The binder covered a largely hydrophobic surface of helices, loops and a strand on a type I restriction modification DNA specificity domain-containing protein from an unclassified Nitrospira. It was a nanobody with three binding loops (CDR1 to CDR3), numbered here sequentially rather than by an antibody scheme. All structures and binding effects were computed, and none was measured.

Target: MSDSNLLVEPLPTGWENFWFHDVCDRVKDSYQPVNRGSTPYIGLEHLVQGFPAFVGRGAESEIRSSKTAFKVGDILFGKLRPYLREGAQADFDGISSTDILVFRAAQRCESNFLKYLIHSDEFIDHAKSTTSGVQHPRTFWPSLRKFQLSLPPRPEQKKIAHVLSTVQRAI

Starting binder: QVQLQESGGGLVQPGGSLRLSCAASGSTSNLYGMGWYRQAPGKQRELVAAINSLGDADYADSVKGRFTISRDNAKNTVYLQMNSLKPEDTAVYYCTAFLLFTAKRYWGQGTQVTVSS

## Trial 1: position 101

Tyrosine was put in place of the binder's Phe101, a CDR3 residue resting against the target's Phe113, Tyr116, Leu117 and Ser120. In the model, this appeared to impair binding. The variant could not be placed reliably, so any cost of the added hydroxyl in this setting went unexplained.

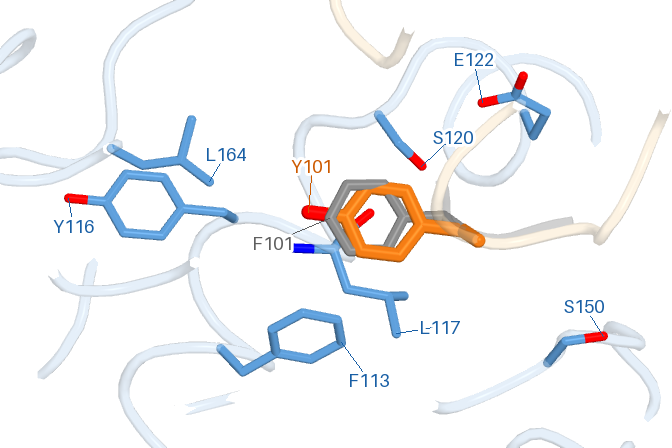
Tyrosine in place of Phe101 near the target's Phe113, Tyr116 and Leu117, with the old side chain gray, the new one orange and target residues blue. Each close-up shows one of several predicted models, with close polar atoms joined by dashes; some don't hold up in repeat predictions, and the text doesn't count them.

## Trial 2: position 98

Glutamine took the place of Phe98 in CDR3, whose ring lay against the target's Leu11, Pro12 and Trp15. The predicted effect on binding was unfavorable. No dependable complex emerged, but a polar amide probably suited this nonpolar patch poorly.

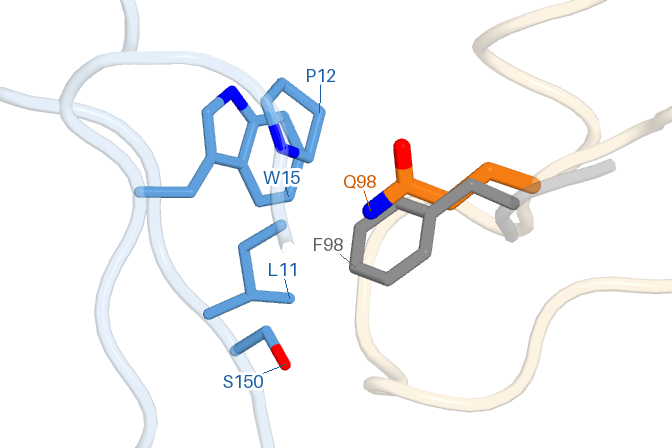
Glutamine in place of Phe98, with the target's Leu11, Pro12 and Trp15.

## Trial 3: position 101

Isoleucine was tried in place of Phe101, the ring contacting the target's Phe113, Tyr116, Leu117 and Ser120. This was predicted to be highly detrimental to binding. The binding arrangement was uncertain, though a short, branched side chain may have been unable to fill the ring's space.

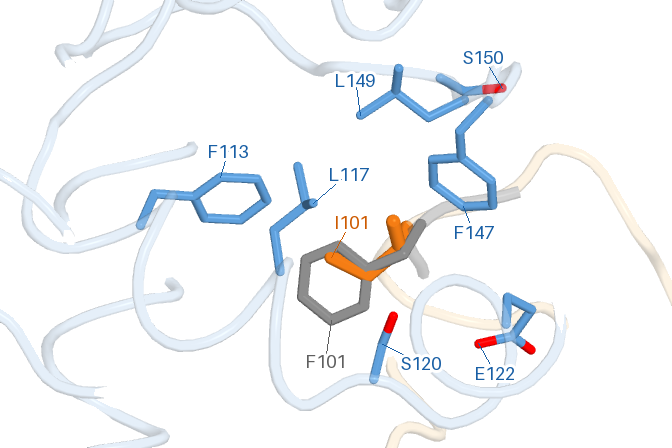
Isoleucine in place of Phe101, with the target's Phe113, Leu117 and Ser120.

## Trial 4: positions 32 and 101

Phenylalanine in place of Tyr32 in CDR1 accompanied leucine in place of Phe101. Tyr32 had touched the target's Trp15 and Ile160 and hydrogen-bonded to Glu156, while Phe101 occupied the site around Phe113. Together they compromised the predicted affinity. With no trustworthy structure, the loss could not be divided between the missing hydroxyl and the missing ring.

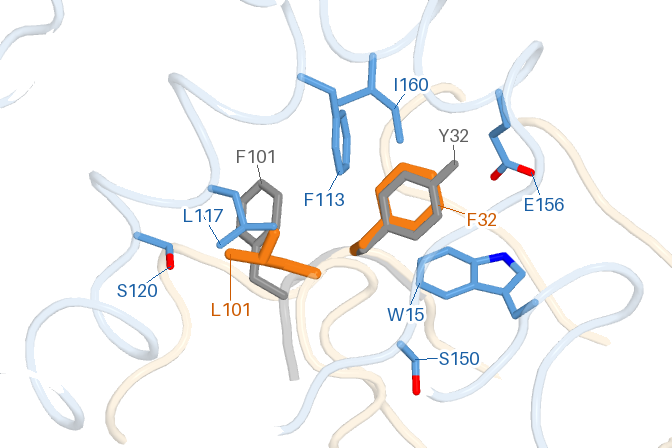
Phenylalanine in place of Tyr32 and leucine in place of Phe101, laid onto the earlier design's pose, with the target's Trp15, Phe113 and Glu156.

## Trial 5: position 30

Aspartate went in place of Asn30 in CDR1, which had hydrogen-bonded to the target's Glu122. The modeled interaction was reinforced, and this became the best design so far. Asp30 sat near the target's like-charged Asp121, so its contacts did not explain the gain.

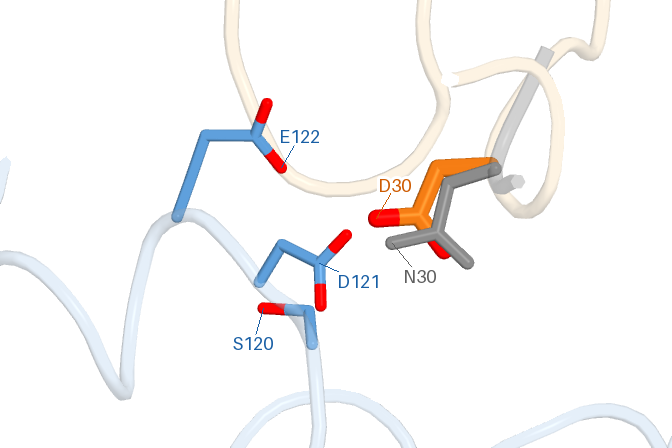
Aspartate in place of Asn30, with the target's Ser120, Asp121 and Glu122.

## Trial 6: positions 32 and 101

Histidine in place of Tyr32 was paired with leucine in place of Phe101. The tyrosine had met the target's Trp15, Glu156 and Ile160, and the phenylalanine the site around Phe113. Predicted affinity fell sharply. The complex was unresolved, but shrinking both aromatic residues plausibly left gaps.

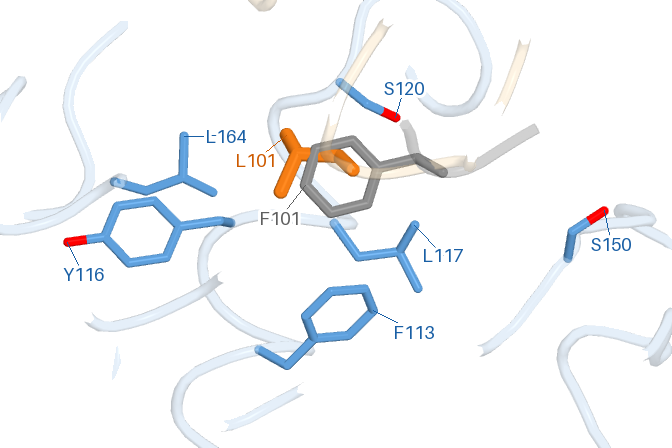
Leucine in place of Phe101, with the target's Phe113, Tyr116 and Leu117.

## Trial 7: position 30

Arginine was put in place of Asp30, the neighbor of the target's Asp121. Modeled binding appeared essentially unaffected, and aspartate stayed. Arg30 hydrogen-bonded to the backbone of the target's His119 but approached its positive Arg85, while the binder's Phe101 gained contact with Leu164. Either charge met a like charge here, perhaps explaining the tie.

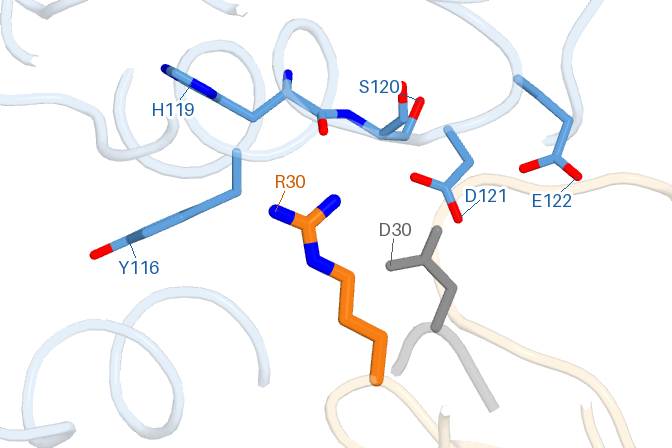
Arginine in place of Asp30, with the target's His119, Asp121 and Glu122.

## Trial 8: position 53

Methionine took the place of Ser53, a CDR2 residue with no consistent target contact. The prediction was favorable, making this the best design so far. Met53 reached the target's Ile160, Val163 and Leu164, and the binder's Leu54 also met Ile160. The long, flexible side chain probably buried a hydrophobic helix face that serine could not reach.

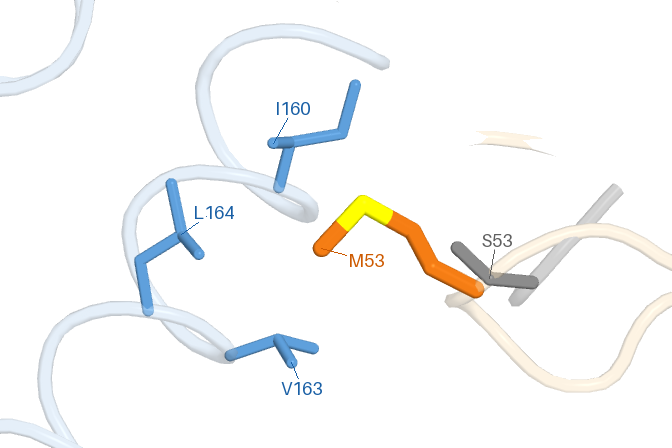
Methionine in place of Ser53, with the target's Ile160, Val163 and Leu164.

## Trial 9: positions 27 and 101

Leucine was introduced in place of both Ser27 in CDR1 and Phe101. Ser27 had only grazed the target's Asp121, whereas Phe101 filled its usual site and shared a backbone hydrogen bond with Ser150. The pair was predicted to be strongly detrimental.

Leu27 lay against Asp121. Leu101 kept the backbone bond and touched Leu117 and Leu149, but lost Phe113, Tyr116 and Ser120. The binder's Met53 also lost Val163, and its Asp30 neared the acidic Glu122. Removing the ring was a likely cause, although that replacement was not isolated.

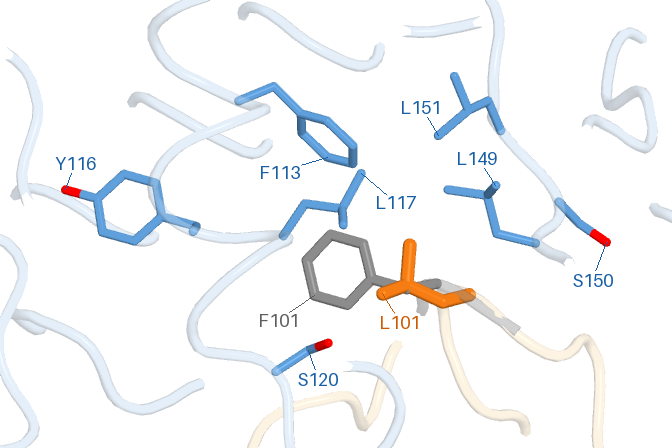
Leucine in place of Phe101, with the target's Phe113, Tyr116, Leu117 and Leu149.

## Trial 10: positions 31 and 33

Isoleucine in place of Leu31 came with alanine in place of Gly33, at CDR1 positions that lacked steady target contacts. Predicted affinity improved, and both were carried forward. Ile31 still made no lasting contact, but Ala33 touched the target's Leu7. The binder shifted, bringing its framework Leu47 against Leu7 and its Tyr37 into a hydrogen bond with that residue's backbone. Better engagement of this loop may have helped, though neither replacement could be credited alone.

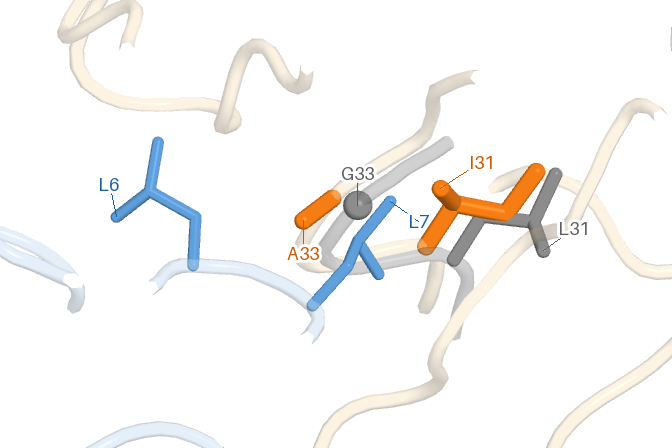
Isoleucine in place of Leu31 and alanine in place of Gly33, with the target's Leu6 and Leu7.

## Trial 11: position 56

Asparagine went in place of Asp56 in CDR2, which brushed the target's Leu6. The computed interaction was undisturbed, and the replacement was not kept. Asn56 made equally faint contact, suggesting that charge mattered little at this edge.

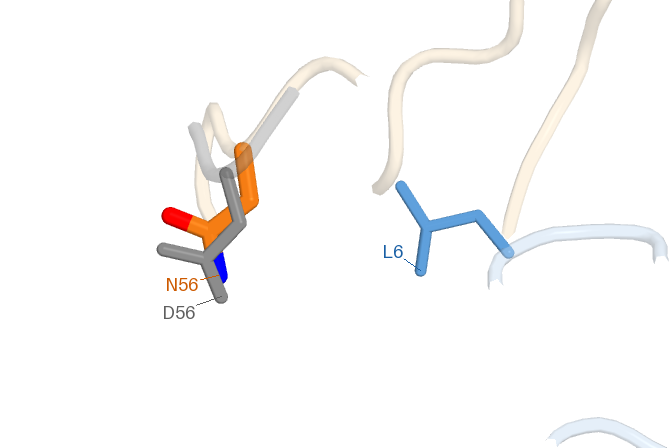
Asparagine in place of Asp56, with the target's Leu6.

## Trial 12: position 51

Leucine was tried in place of Ile51, another CDR2 residue at the fringe of the target's Leu6. Predicted affinity held, and isoleucine remained. Leu51 hardly reached Leu6 either, so branching probably made little difference.

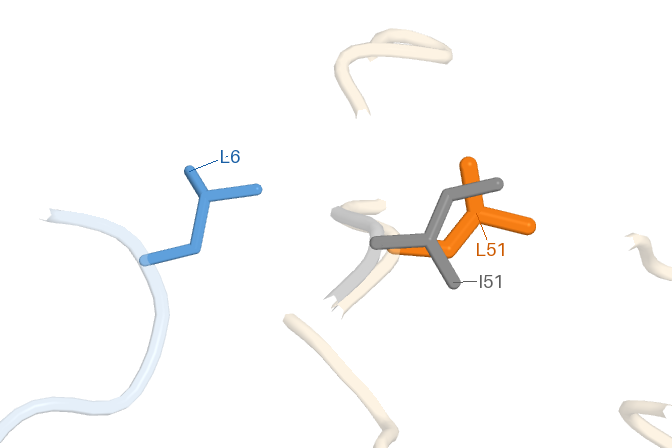
Leucine in place of Ile51, with the target's Leu6.

## Trial 13: position 101

Histidine took the place of Phe101, which still lay against the target's Phe113, Tyr116, Leu117 and Ser120 and bonded to the Ser150 backbone. Modeled binding appeared severely impaired. No reliable arrangement was found, but this smaller, more polar ring may have covered the site poorly.

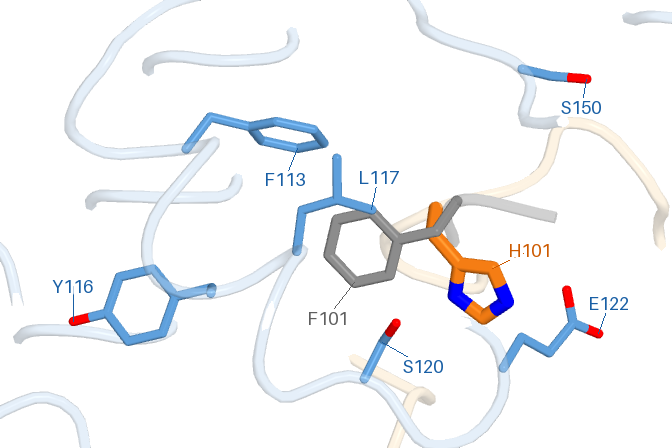
Histidine in place of Phe101, with the target's Phe113, Tyr116 and Leu117.

## Trial 14: positions 98 and 101

Leucine in place of Phe98 was combined with tyrosine in place of Phe101. Phe98 had touched the target's Leu7, Leu11, Pro12 and Trp15, and Phe101 the site around Phe113. The predicted effect was favorable, and this became the best design so far.

Leu98 retained only Pro12 and Trp15, Tyr101 preserved the phenylalanine's contacts, and the binder's Leu99 gained contact with Glu122. Tyrosine alone had fared worse in the starting binder, so its fit perhaps depended on the smaller residue at 98 or on the intervening replacements.

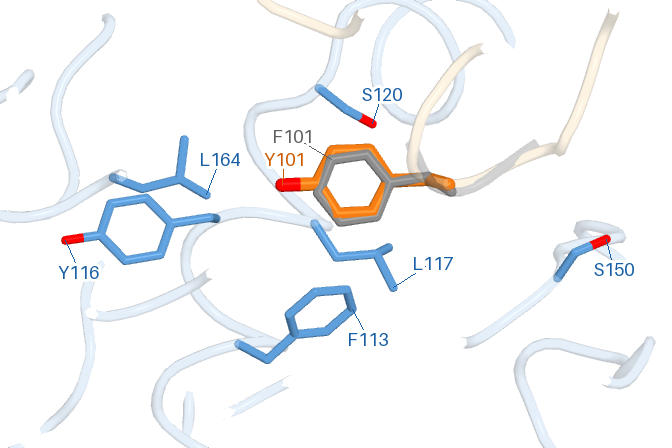
Tyrosine in place of Phe101, with the target's Phe113, Tyr116, Leu117 and Ser150.

## Trial 15: positions 30 and 53

Glycine in place of Asp30 accompanied phenylalanine in place of Met53. Asp30 by then touched the target's Ser120 and hydrogen-bonded to the Asp121 backbone, while Met53 covered Ile160, Val163 and Leu164. The pair was predicted to be detrimental to binding.

Gly30 made no steady contact, and Phe53 missed Leu164. Despite new contacts with the target's Leu6 and Leu7, the binder's Tyr101 lost Tyr116 and its Lys104 lost a salt bridge to Glu122. Either a looser CDR1 or the rigid ring could have been responsible.

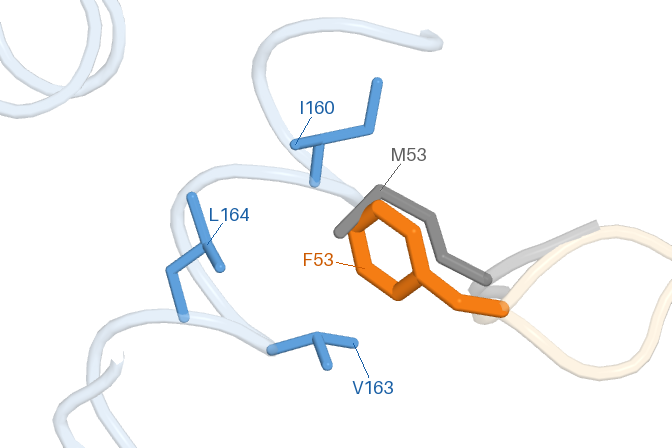
Phenylalanine in place of Met53, with the target's Ile160, Val163 and Leu164.

## What the target favored

The best design overall came from trial 14 and carried Asp30, Ile31, Ala33, Met53, Leu98 and Tyr101. It was predicted to bind far better than the starting binder, with a confidently modeled interface.

Final binder: QVQLQESGGGLVQPGGSLRLSCAASGSTSDIYAMGWYRQAPGKQRELVAAINMLGDADYADSVKGRFTISRDNAKNTVYLQMNSLKPEDTAVYYCTALLLYTAKRYWGQGTQVTVSS

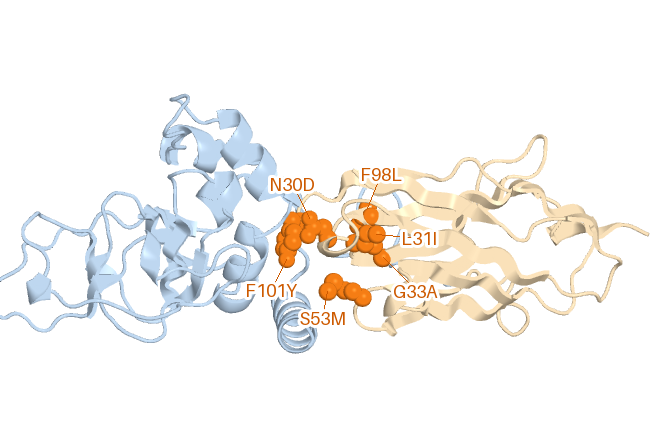
The final complex, with the target pale blue, the binder pale orange and side chains that differ from the start as orange spheres.

The predictions favored a large aromatic residue at binder position 101, against the target's Phe113, Tyr116 and Leu117: phenylalanine or, in the final setting, tyrosine. They also favored a nonpolar residue at 98 against Pro12 and Trp15, and a long, flexible hydrophobic one at 53 against Ile160, Val163 and Leu164. Alanine at 33, introduced with Ile31, suited the target's Leu7, and the binder's Tyr32 supplied both a ring and a hydrogen bond to Glu156. Position 30 accepted either charge, while 51 and 56 tolerated conservative replacements.

The predictions argued against aliphatic residues or histidine at 101, glutamine at 98, and glycine at 30 combined with phenylalanine at 53. Replacing Tyr32 also fared poorly, but was only tried alongside leucine at 101.